The surface that the binder covers on Cas2, a bacterial CRISPR-associated endoribonuclease, is made of β-strands, a short loop and a neighbouring helical stretch, with polar and charged groups set among hydrophobic side chains. All structures and binding effects described here are a prediction model's estimates, plausible but unmeasured.

Target: MSENVFMRMIVLFDLPVTTKAKMRAANQFRQFLLKDGYQMLQLSIYTRLVRGRDSMEKHHKRLVEHLPEEGAIRCISITEKQFANMEILVGEKKLQEKKVNSNQLLLF

Starting 71-residue minibinder: QNFSFNFKGMTDEQQKATLLILLALFLVLYEDNGGKVSEEAKELKESAKSMPSKELRKLVEDFFKELEAAQ

The binder meets this surface mainly through its N-terminal loop and first helix. Each mutant is compared with the parent, the best design so far, and all replacements are in the binder.

M10Q/A17K/L27K changes residues that lie against the target's L43, Q42 (lightly) and L89, respectively. It scores below the parent. Q10 adds a hydrogen bond to target S44, but K27 only grazes L89, and the lost hydrophobic contact may outweigh that gain.

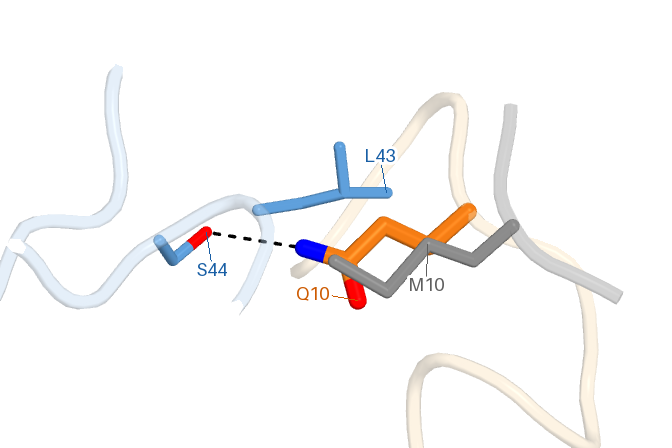
M10Q beside target L43 and S44, with the old side chain gray, the new one orange and the target's residues blue. In every panel, a dashed line is a polar contact in that particular model; a bond that most other predictions lack is treated as absent in the text.

Q1S/K8H alters the N-terminal loop, where Q1 has no lasting contact and K8 brushes the target's V17. The mutant scores level with the parent. H8 settles against target P16 and V17, apparently to little benefit.

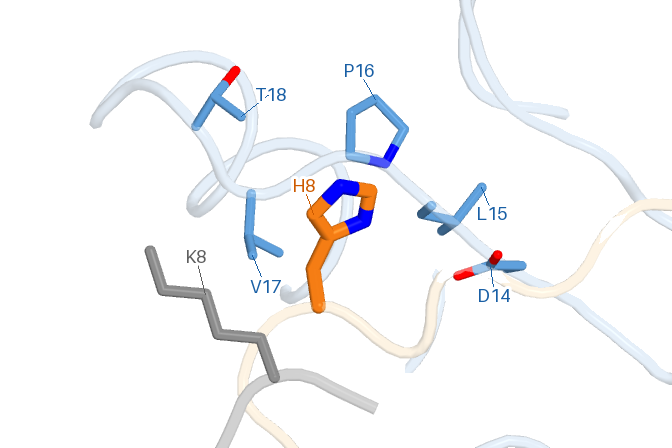
K8H with target residues D14 to T18.

In D32N/G35S/E68D, the first two sites skim the target's Q82, K81 and N85, while E68 forms a salt bridge with its R74. The result falls below the parent, with no reliable binding pose. The shorter aspartate may not reach R74, although the replacements cannot be separated.

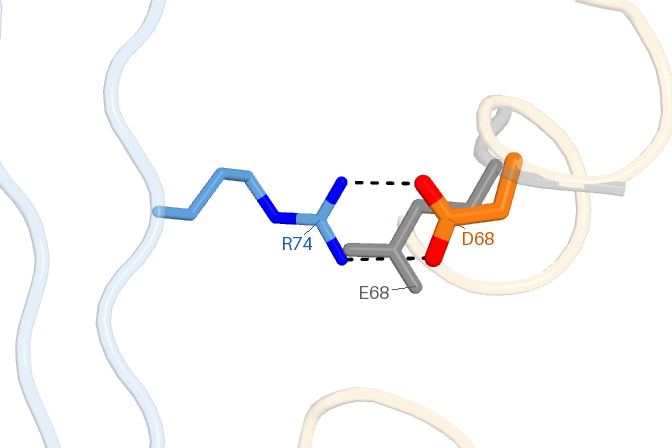
E68D and target R74.

F3V/L29K/D32Q replaces F3, which rests on the target's R74, L29, which rests on I76, and D32, near Q82. It scores far below the parent and cannot be placed with confidence. Putting a charge against hydrophobic I76 is one plausible cost.

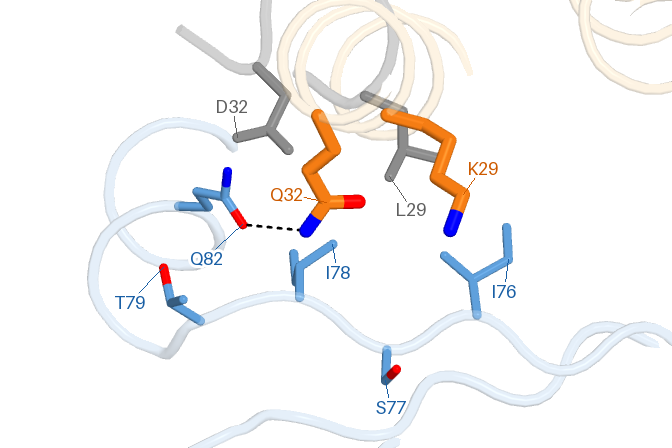
L29K and D32Q near target I76, I78 and Q82.

S4N/T18N/L22I involves S4, just touching the target's D14, and two first-helix residues: T18 against Q42 and I45, and L22 against L12 and I45. This mutant scores far above the parent and takes its place. N18 hydrogen-bonds to target S44 while staying on I45, and I22 keeps the I45 contact. In the binder's loop, F5 gains target F13 and A72 and F7 gains D14, although L29 leaves I76. A polar partner for S44 and a better-seated loop could both contribute, but no replacement is tested alone.

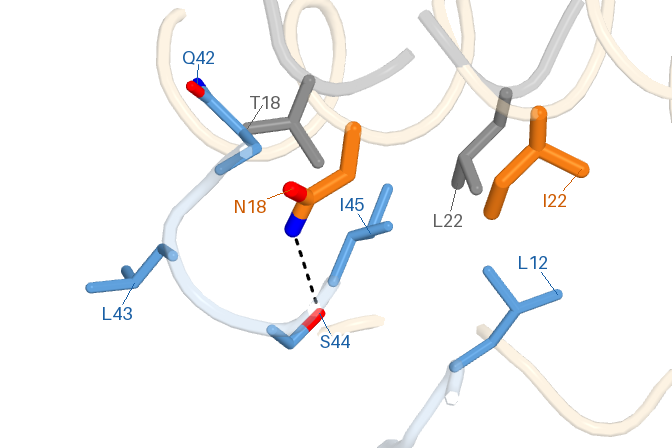
T18N and L22I with target L12, Q42, S44 and I45.

M10L/I21T/L27K affects M10 on the target's L43, L27 on L89, and I21, which nestles among L41, Q42, I45 and V90. Its score is below the parent's. T21 keeps those neighbours and hydrogen-bonds to Q42, but L10 loses L43 and K27 again hardly reaches L89. The new bond probably cannot make up for thinner hydrophobic packing.

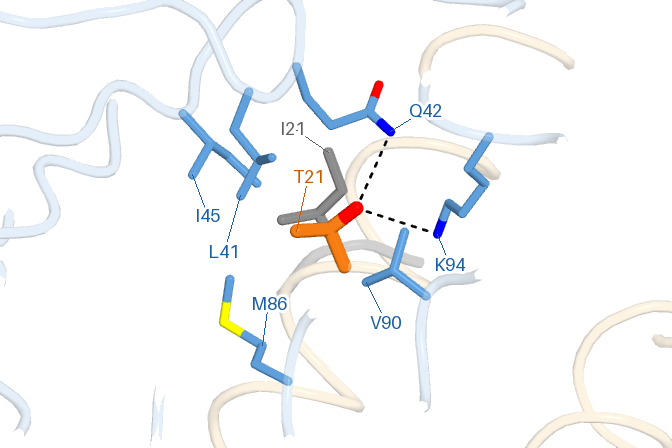
I21T among target L41, Q42, I45 and V90.

K8H/K36I exchanges two loop lysines that glance off the target's D14 and N85. The score is essentially unchanged. H8 stays marginal and I36 has no stable contact, which suggests that both sites are peripheral, and a new hydrogen bond from binder N18 to the backbone of target L43 brings no evident gain.

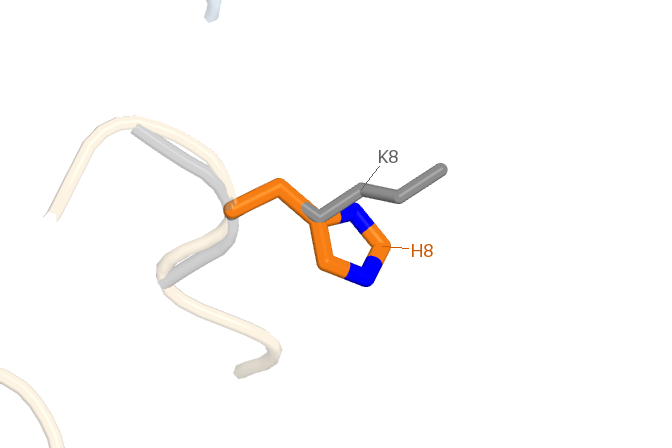
K8H, with no target residue near enough to draw.

A17P/L25M changes A17, against the target's Q42, and L25, against I10, I78 and M86. The mutant lands far below the parent, without a dependable pose. Proline lacks the amide hydrogen that a helix needs and may distort the first helix, obscuring any effect of the methionine.

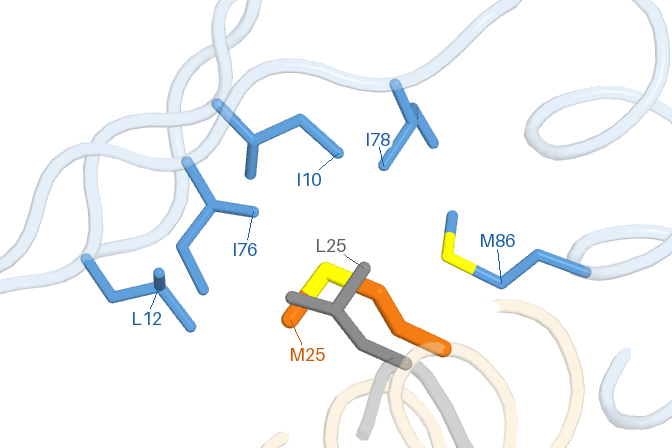
L25M facing target I10, L12, I76, I78 and M86.

F5Y/I21P/L25T alters F5, which spans the target's L12, F13, D14, A72 and R74, along with I21 by I45 and L25 by I10. It too scores far below the parent, and its placement is uncertain. Proline and threonine likely weaken the helix and its hydrophobic face, so the tyrosine cannot be judged.

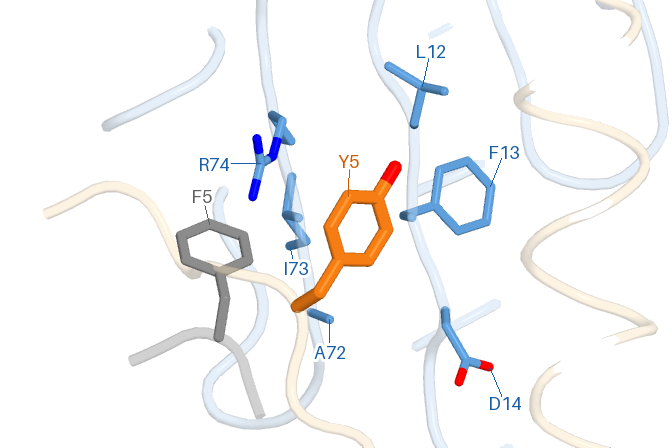
F5Y with target L12, F13, D14, A72 and R74.

In F7H/A24W, F7 lies on the target's D14 and bonds to it through the backbone, while A24 touches L89. Scoring far below the parent, the mutant has no trustworthy pose. Histidine may seat the loop less well, or tryptophan may be too bulky beside L89.

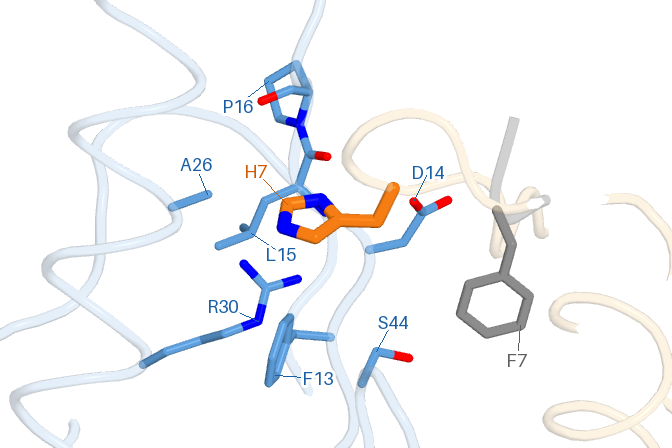
F7H, overlaid on the parent's pose, near target F13, D14, L15 and P16.

A24Q/K45I replaces two residues that touch the target's L89, with K45 also hydrogen-bonding to its backbone from the second helix. The mutant scores above the parent and is carried forward. Q24 reaches target M86 as well as L89, whereas the binder's I45 makes no lasting contact. Binder N18 bonds to the L43 backbone, V28 gains I78 and L29 regains I76, while I22, L25 and L27 lose target I45, I78 and L89, respectively. A flexible glutamine may fill the space by M86 and reseat the helix, though its share of the gain is not isolated.

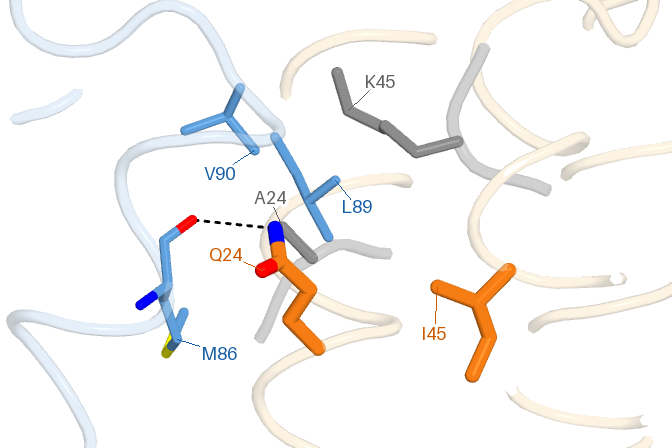
A24Q and K45I with target M86, L89 and V90.

L25A/L29G trims L25, now on the target's I10, I76 and M86, and L29, on I76. The score drops far below the parent's, and no clear pose emerges. Removing both leucines presumably leaves this hydrophobic patch unfilled, and glycine also loosens helices.

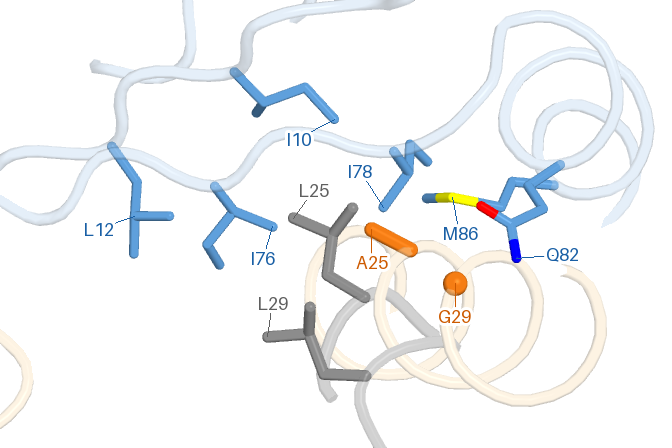
L25A and L29G, overlaid on the parent's pose, facing target I10, I76 and M86.

Q1S/M10Q/A17K changes the uncontacted Q1, M10 on the target's L43 and A17 on Q42. It scores far below the parent, with no settled position. Since Q1S appeared harmless earlier, suspicion falls on the other two, which were also in the first mutant and put polar or charged groups by Q42 and L43.

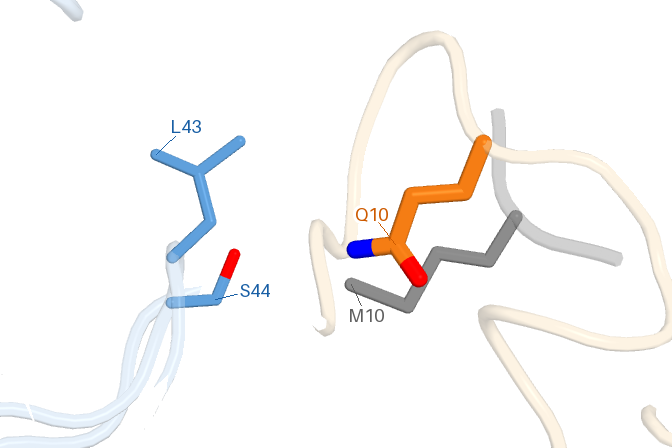
M10Q next to target L43 and S44.

F5W/F7Q/M10N remodels the loop residues that cover the target's L12 to D14, A72 to R74, and L43. This combination falls far below the parent and is not reliably docked. A larger ring at position 5 may crowd the strands, while the two amides offer less nonpolar surface.

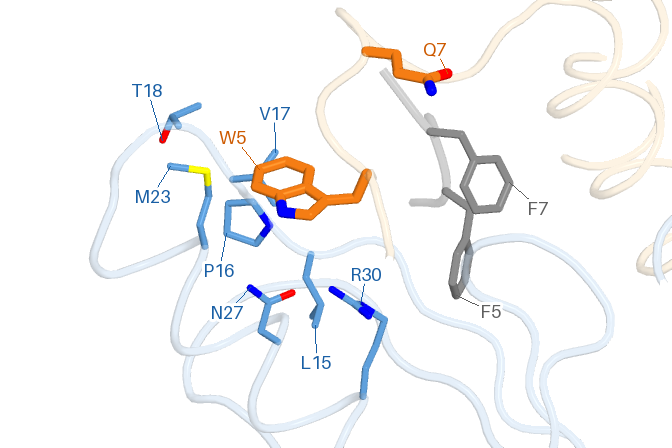
F5W and F7Q, overlaid on the parent's pose, near target L15, P16 and V17.

F26N/V28T replaces F26, which only grazes the target's I76, and V28, which sits on I78 and Q82. The mutant scores far below the parent, its pose unresolved. Threonine brings a hydroxyl toward I78, and F26 may support the binder's own fold, a role that the contacts cannot confirm.

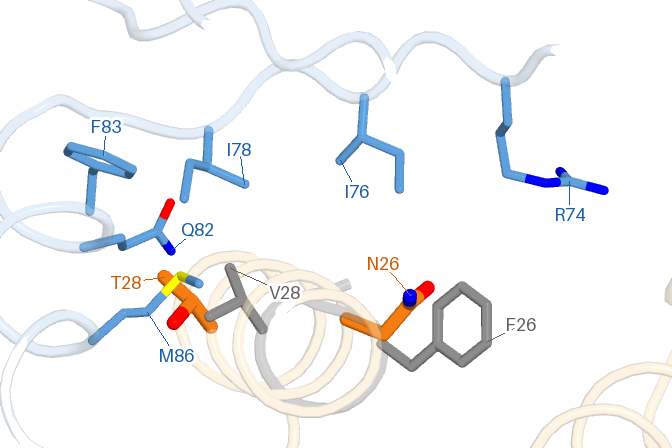
V28T and F26N, overlaid on the parent's pose, with target I76, I78 and Q82.

F5M/F7N removes both phenylalanines flanking the target's D14. The score is far below the parent's, with no credible pose. Backbone hydrogen bonds remain chemically possible, so the rings may be what holds the loop in position to form them.

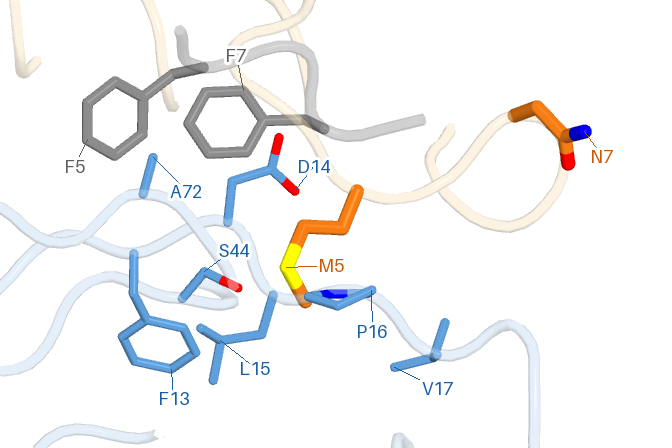
F5M and F7N, overlaid on the parent's pose, by target F13, D14 and A72.

F5V/N6D changes F5 on the target's strands and N6, which has a backbone hydrogen bond with D14. It also ends far below the parent, lacking a firm placement. Valine would cover less of the strands, and the new aspartate may repel D14.

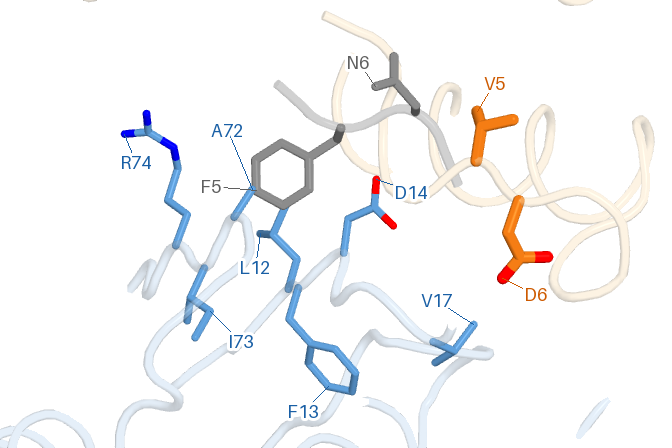
F5V and N6D, overlaid on the parent's pose, with target L12, D14 and R74.

N4Y/D32T/I45W alters N4, at the fringe of the target's D14 and A72, D32, now hydrogen-bonded to Q82, and the binder's I45, which has no regular partner. The mutant scores far below the parent, and its pose is doubtful. Loss of the Q82 bond could contribute, but the contacts say little about the two added rings.

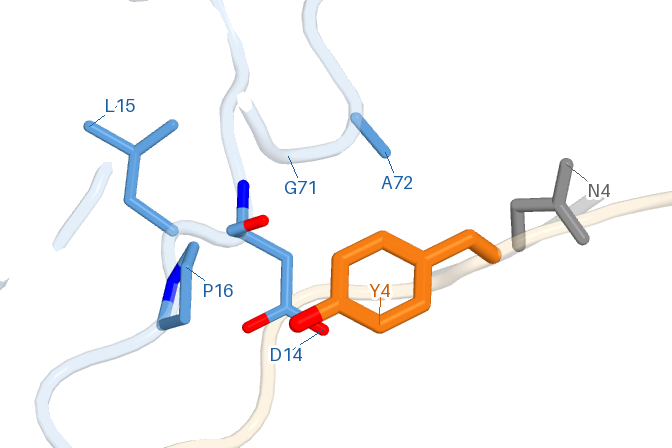
N4Y, overlaid on the parent's pose, near target D14, G71 and A72.

F7K/I21H replaces F7 on the target's D14 and I21 among L41, Q42, I45 and V90. It scores far below the parent, again without a convincing pose. Any attraction between lysine and D14 seems insufficient, and a polar ring probably fits poorly among aliphatic side chains.

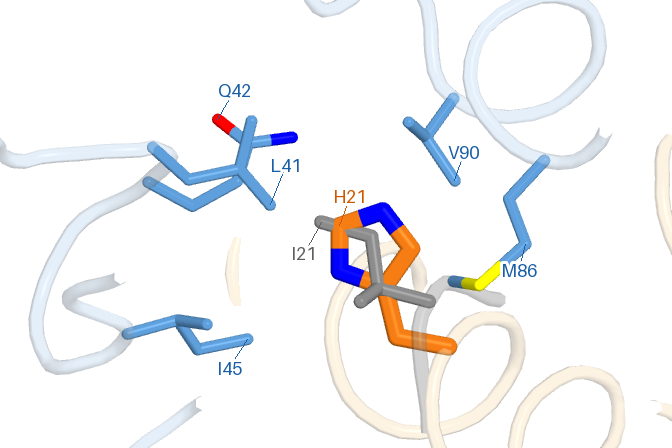
I21H, overlaid on the parent's pose, among target L41, Q42, I45 and V90.

The best design carries S4N/T18N/L22I/A24Q/K45I, scores far above the starting binder and has a confidently predicted interface.

Final sequence: QNFNFNFKGMTDEQQKANLLIILQLFLVLYEDNGGKVSEEAKELIESAKSMPSKELRKLVEDFFKELEAAQ

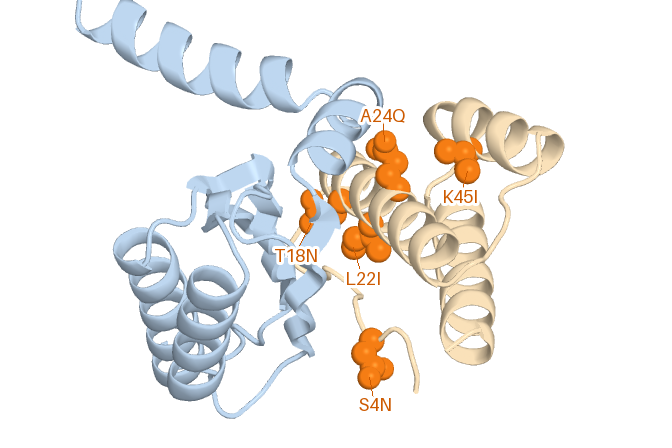
The final complex, with Cas2 pale blue, the binder pale orange and side chains that differ from the start as orange spheres.

The predictions favor a binder that grips Cas2 with both a loop and a helix. In the loop, they favor phenylalanine at position 5 over the target's L12 to D14 and A72 to R74, backbone hydrogen bonds from N6 and F7 to D14, and methionine at 10 against L43. The helix is best served by aliphatic side chains: I21 by the target's L41, I45 and V90, I22 on L12, L25 on I10, I76 and M86, V28 on I78, and L29 on I76. Polar residues suit the margins, with N18 at the target's L43 backbone, Q24 along M86 and L89, and D32 bonded to Q82, while a small A17 fits against Q42.

Because replacements come in groups, these preferences are inferences. Even so, the predictions argue against proline or glycine in the first helix, against shrinking its hydrophobic side chains or making them polar, against replacing the loop's F5, F7 or M10, and against giving up packing for an extra hydrogen bond.